A threonine on a beta strand, its backbone open to hydrogen bonding, sits beside a helix in this site on a response regulatory domain-containing protein from Actinomycetota. The binder is a nanobody, numbered sequentially along its chain rather than by an antibody scheme. All structures and outcomes here are computed, and none has been checked by experiment.

Target: MARDFTQSPVRVVIVDDHRLFVDALALLLGHDERLDVIGTASDGPTAIDLAVDGNAEVAVIDVRMPEVDGIETAKRLKKRSPETSVILVTGLDEPQIAVQAKEAGAVALLKKGALHDQLKEAIIAAASSRQLTKN

Starting nanobody: QVQLVESGGGLVQPGGSLRLSCAASGIISSIHRGGWYRQAPGKQRELVARSITGLPPRYADSVKGRFTISRDNDKSTVYLQMNSLKPEDTAVYYCNIFAELGDDYGYRRSWGQGTQVTVSS

This is the structural model for those sequences.
């Protein structure tokens, strides 16, 4: 009845313009058999196409990106693929970002310093919530 | 897009050897992760071997000591050397590659089409 993530891993896209950070996240998540990182992108428009074309279940999106930031990327992605859960990631602790993330429909906002401890389970939780509501 | 061509499968007697190759084409700069999976009829796909840059290779318990994964980044190719083959190794073998695109579009995960390995009893 419940999803076995090792047999049906969560499809994930990682979006951040910082190459070394993306490499580190791809390594961290790629070691977990419950997760399937289908690709990464360094900008919002590319990320949206990747997520839609790959049927991403979760998109991990950095808030601070040039031109189209993560908040705007999340809004556009929710329009194109309402079933994709968005987790936003920030390096800054500003109250306005939390409000904007909620208004963009993100299911979580995580600090970059907490990702090693929190990101995997946040992704699993996002996917599990969709399963329970039969999306 | 990264295109994968698998080769080296075929029919072999028990105890024999095969070497599978998975060549990536397209605009790629490096392979970050290469892996081999297999699926027998009526069974779920299972991990056989995986190589991630910077980590030791990982093998399924059923193939440890008999199979070796390797990579040649200059040829954008991942290999699986299969020795001491058994009838239970009969399956379609799939290559999986996670590679960096050479034109700065990030990483893409790709699957091969599959190559049949049959170990006759």

Every change is made in the binder, and each mutant is compared with the reference, the best design so far.

We begin with Y105R+Y107R+R109D in CDR3. Y105 grazes target T40 and A41, Y107 packs against and hydrogen-bonds to target D23 and T40, and R109 pairs with target D36 while lying along I38. Probably, this set leaves the binder holding the target far less tightly. No reliable pose emerges, and the blame cannot be divided.

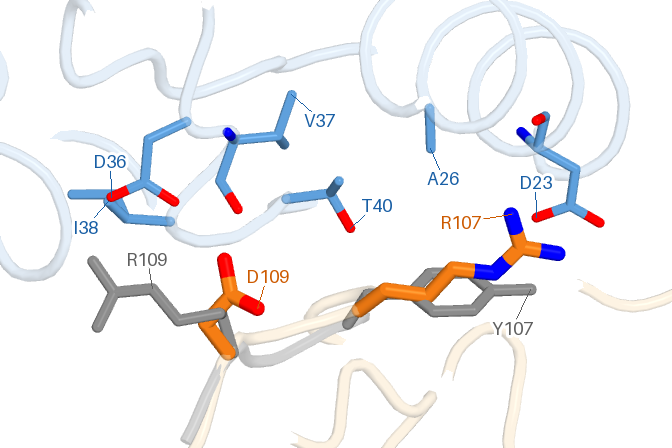
Y107R and R109D overlaid on the reference pose near target D23, D36, I38 and T40, with old side chains gray, new ones orange and target residues blue. In every panel, a dashed line is a polar contact in that particular model; the discussion ignores those that don't recur across predictions.

Y107G removes only the ring that lies against target D23 and T40. Once it is introduced, the nanobody is predicted to become a much weaker binder, with no dependable placement. Glycine can still make backbone hydrogen bonds, so the ring's packing, or a side chain's restraint on the loop, probably matters.

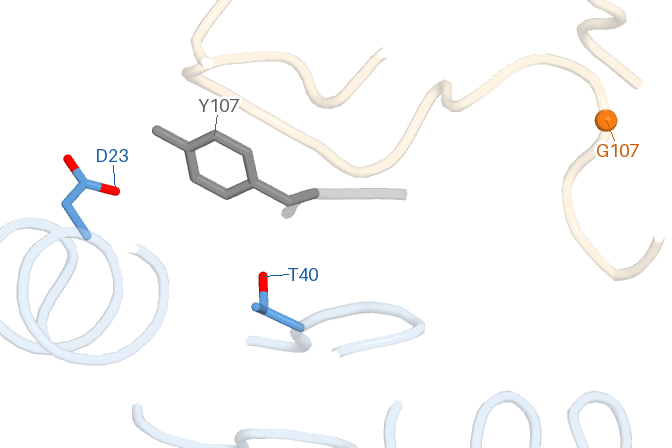
Y107G overlaid on the reference pose beside target D23 and T40.

Next door, R108Y replaces an arginine that hydrogen-bonds to the backbone of target T40 and rests on L50. Predicted affinity class: severely compromised. The complex is left uncertain; a rigid ring may be unable to mimic arginine's flexible stem and polar tip.

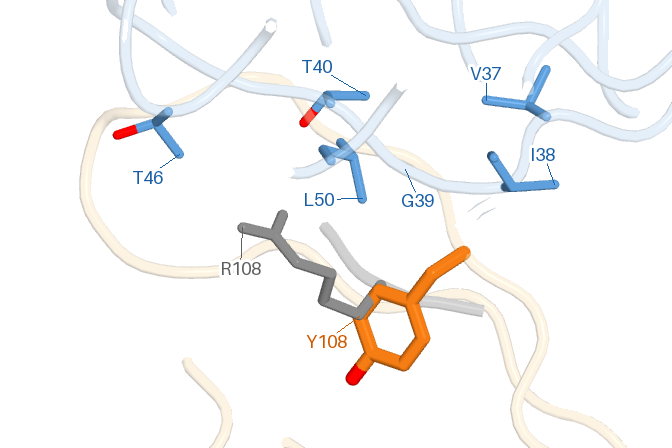
R108Y overlaid on the reference pose near target T40, T46 and L50.

L55E+F98H+R109K alters CDR2's L55, against target H31, along with CDR3's F98, against target A26 and V37, and R109, paired with target D36. With these in place, modelled binding falls sharply and no convincing pose remains. Making hydrophobic contact residues polar is a plausible cause.

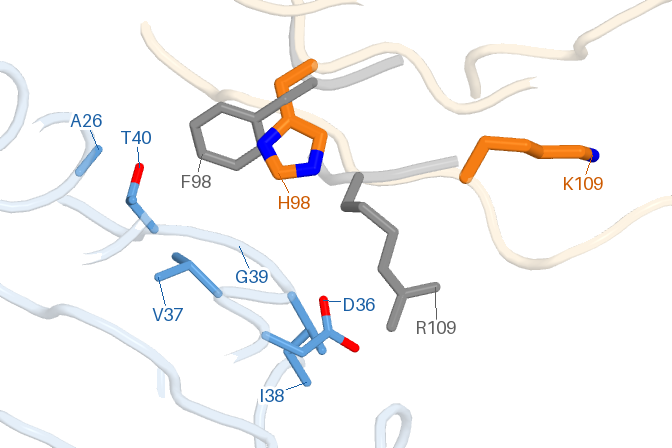
R109K and F98H overlaid on the reference pose near target A26, D36, V37 and I38.

In H32F+Y105W+R109E, CDR1's H32 only brushes target L27, Y105 brushes target T40 and A41, and R109 bridges to target D36. Here's my read on the prediction: probably a gain in affinity. The pose shifts, and F32 covers target L27, G30 and H31, while W105 touches only lightly. E109 pairs with target R11, despite the like charge of D36 nearby, and binder R33 engages D36. Broader packing and rearranged charge pairs may both help. This mutant becomes the reference.

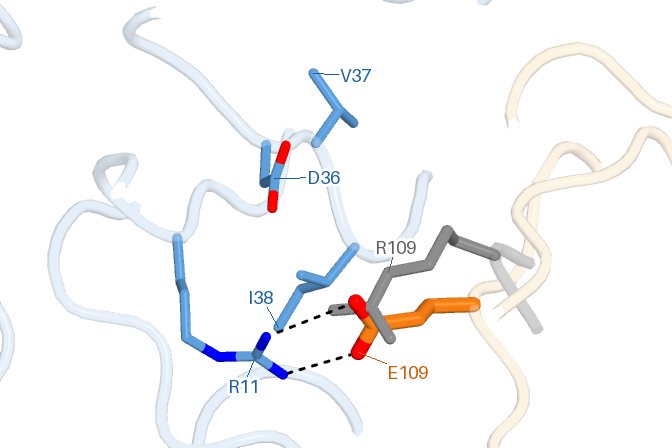
R109E among target R11, D36, V37 and I38.

R50W+W105N+G106A replaces CDR2's R50, now salt-bridged to target D36, plus W105 and G106, both lightly touching target R19 and T40. Probably, the binder grips far less tightly. It finds no trustworthy pose, perhaps because tryptophan cannot balance D36's charge, though the CDR3 changes could contribute.

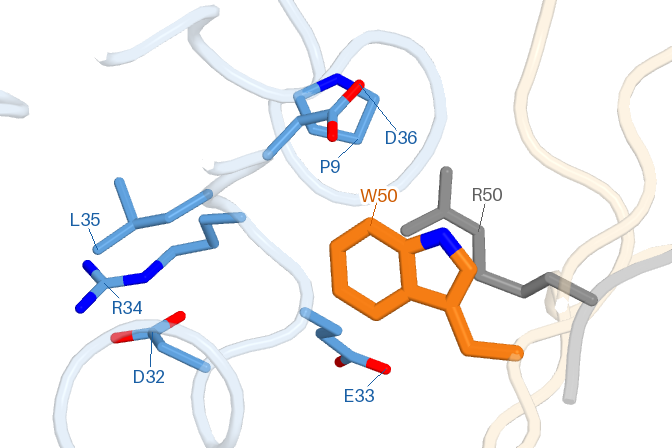
R50W near target P9, E33 and D36.

T53V+G102A involves CDR2's T53, whose backbone hydrogen-bonds to target H31, and CDR3's G102, which has no lasting contact. Once both are introduced, the nanobody is predicted to become a tighter binder. Neither position adds a contact, but binder W105 settles against target D17, H18 and R19, suggesting an indirect effect on loop shape. Both changes are carried forward.

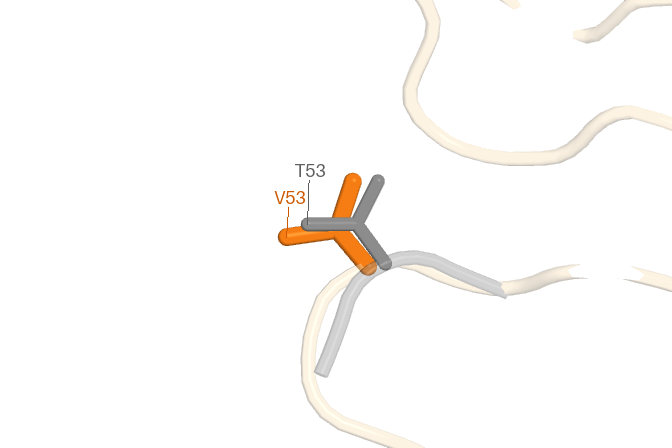
T53V, with no target residue near enough to draw.

V53M+F98Y+Y107D changes V53, backbone-bonded to target H31; F98, on target V37 and I38; and Y107, spanning target V22, D23, A26 and T40. Predicted affinity class: severely compromised, without a credible pose. Trading a ring for an acid beside target D23 is a likely contributor.

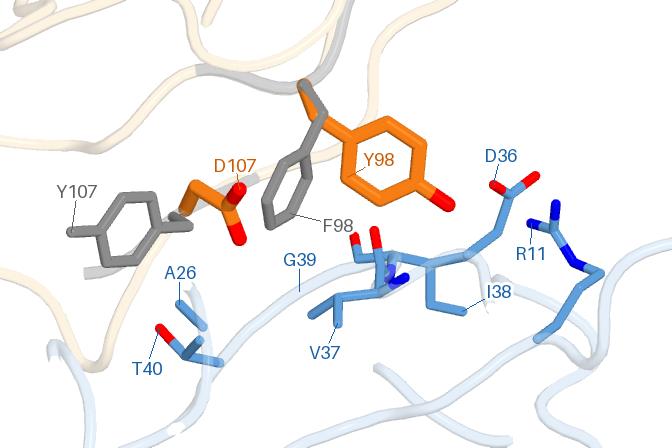
Y107D and F98Y overlaid on the reference pose near target A26, V37, I38 and T40.

P57T replaces a CDR2 proline that makes no steady target contact. With it in place, modelled binding falls steeply. Threonine makes none either, yet binder Y107 loses target V22 and its hydrogen bond to D23. Proline may hold the loop in shape, but the contacts give no direct explanation.

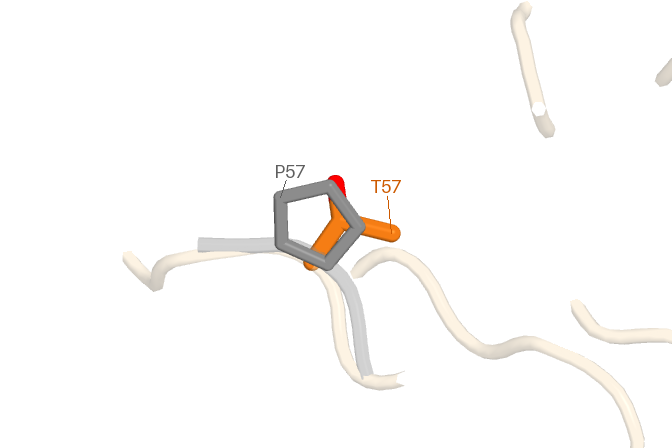
P57T, with no target residue within drawing range.

In S29G+G34A+E100R+D104E, only CDR3's E100 has steady contacts beforehand: it pairs with target R19 but sits near the like-charged D23. My read on this prediction: probably a gain in affinity. R100 forms a salt bridge with D23, turning a repulsion into an attraction. That is the most visible explanation, although the other changes, still without contacts, may contribute. All four enter the reference.

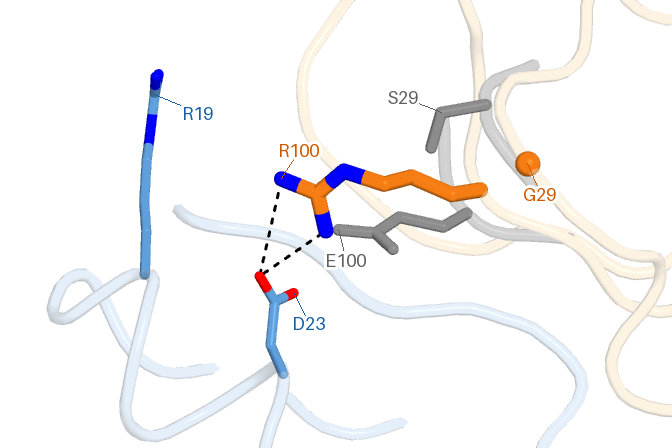
E100R and S29G, with target R19 and D23.

R50L+P56N changes CDR2's R50, paired with target D36, and P56, which skims target E33. Probably, this leaves the binder attached far less tightly. The pose is unresolved, as with the earlier mutant lacking R50, which again points to that salt bridge without isolating it.

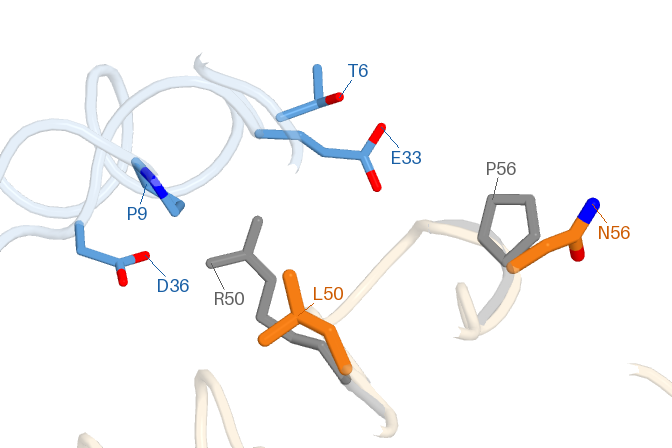
R50L and P56N overlaid on the reference pose near target T6, P9, E33 and D36.

F32H+W105R+R108E replaces F32, on target L27, G30 and H31; W105, now spread over target R19, V22 and T40 to S42; and R108, on target L50. Once these are introduced, the nanobody is expected to be a much weaker binder. No firm pose is found, plausibly because several packing surfaces become more polar at once.

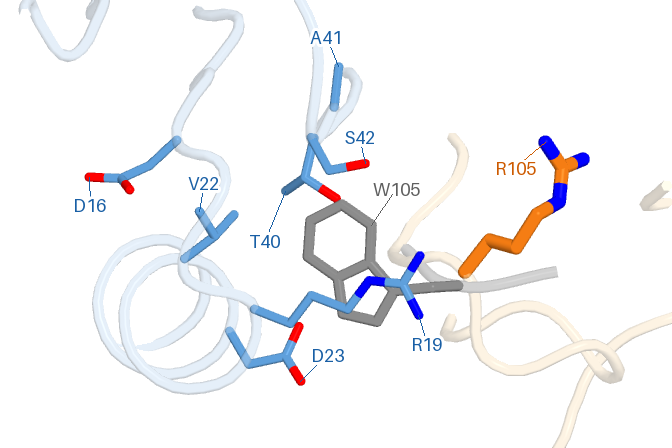
W105R overlaid on the reference pose near target R19, V22, D23 and T40.

I52G removes a CDR2 side chain that only grazes target G30, H31 and E33. Predicted affinity class: severely compromised. Glycine makes no steady contact, and binder F32 loses target H31. Such small differences hardly explain the drop; isoleucine may brace the neighboring loops.

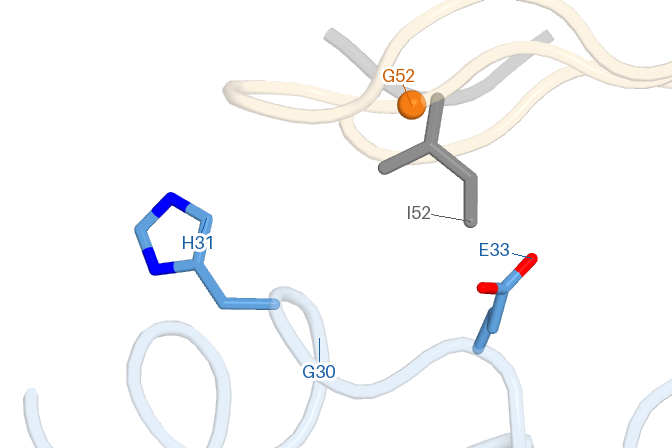
I52G near target G30, H31 and E33.

L55I+G106Q alters L55, against target H31 and E33, and G106, just touching target T40. With both in place, modelled binding stays about level. Q106 hydrogen-bonds to target T40 and A41, but binder W105 loses those residues and I55 loses E33. Gains and losses may cancel, and the reference stands.

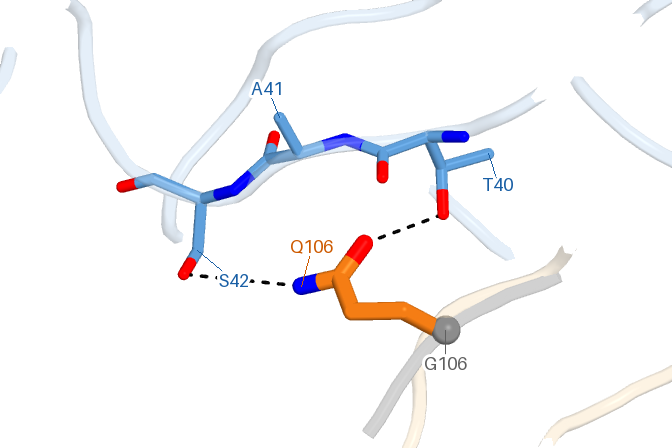
G106Q beside target T40, A41 and S42.

V53T+F98L+R100E affects V53's backbone link to target H31, F98's packing on target V37 and I38, and R100's bridge to target D23. My read on the prediction: probably a large loss in affinity. T53 and L98 keep the same partners, while E100 returns to target R19. Losing the D23 pairing may hurt, as may leucine's smaller surface.

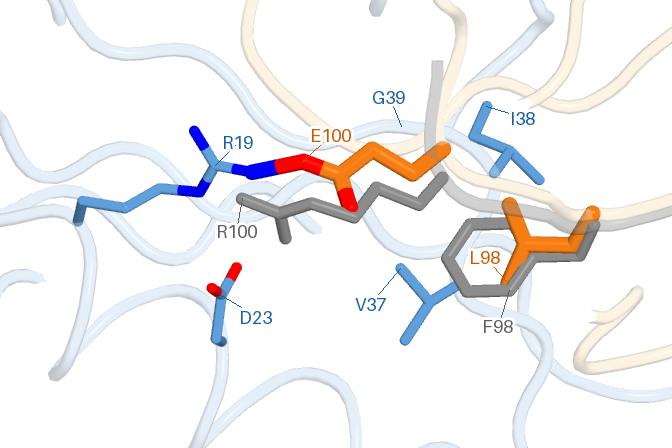
F98L and R100E with target R19, D23, V37 and I38.

Y107W enlarges a ring that now rests on target D23 and L27, its backbone bonded to T40. Probably, it leaves the binder holding the target more tightly. W107 keeps those backbone bonds, hydrogen-bonds to target D23 and packs on A26, L27 and T40. The larger ring seems to fill the space between helix and strand better, and it is kept.

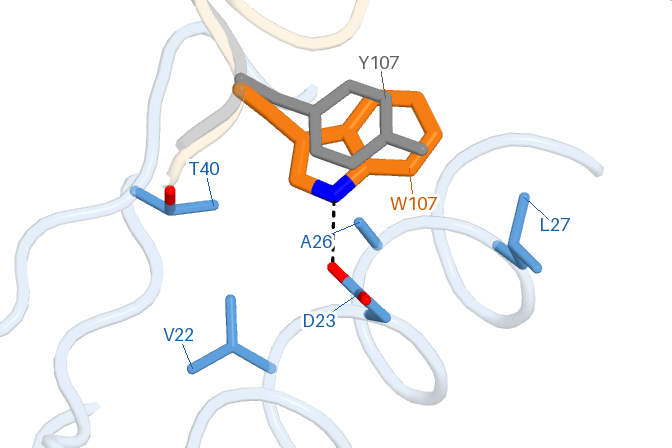
Y107W among target V22, D23, A26, L27 and T40.

This last mutant is the best overall, predicted to bind far better than the start, with a confidently modelled interface.

Final nanobody: QVQLVESGGGLVQPGGSLRLSCAASGIIGSIFRAGWYRQAPGKQRELVARSIVGLPPRYADSVKGRFTISRDNDKSTVYLQMNSLKPEDTAVYYCNIFARLADEWGWRESWGQGTQVTVSS

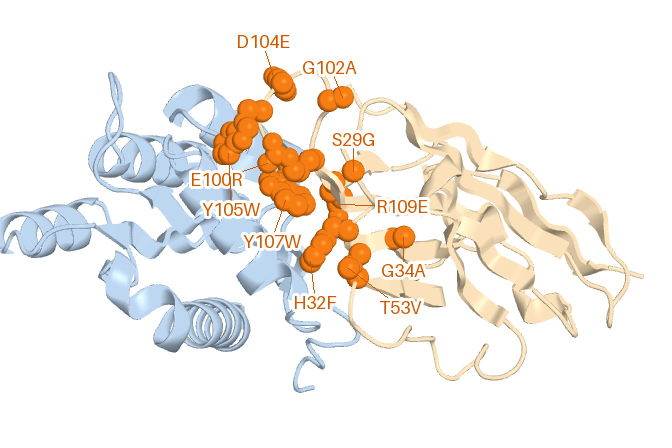
The final complex, with the target pale blue, the binder pale orange and side chains that differ from the start as orange spheres.

The predictions favor a CDR3 whose backbone pairs with target I38 and T40, with a large aromatic at binder 107, preferably tryptophan, and arginine at 108 over target L50. Mostly on evidence from combined changes, they also favor binder F32 on target L27 to H31, F98 on target V37 and I38, W105 on target R19 and V22, and a hydrophobic residue at binder 55 against target H31.

The favored charges are complementary: binder R100 faces target D23, R33 and R50 face target D36, R58 faces target E33, and E109 faces target R11. The predictions argue against shrinking the aromatic contacts or making them charged, giving up R50 or R108, and disturbing binder I52 or P57, which appear to matter despite scarcely meeting the target.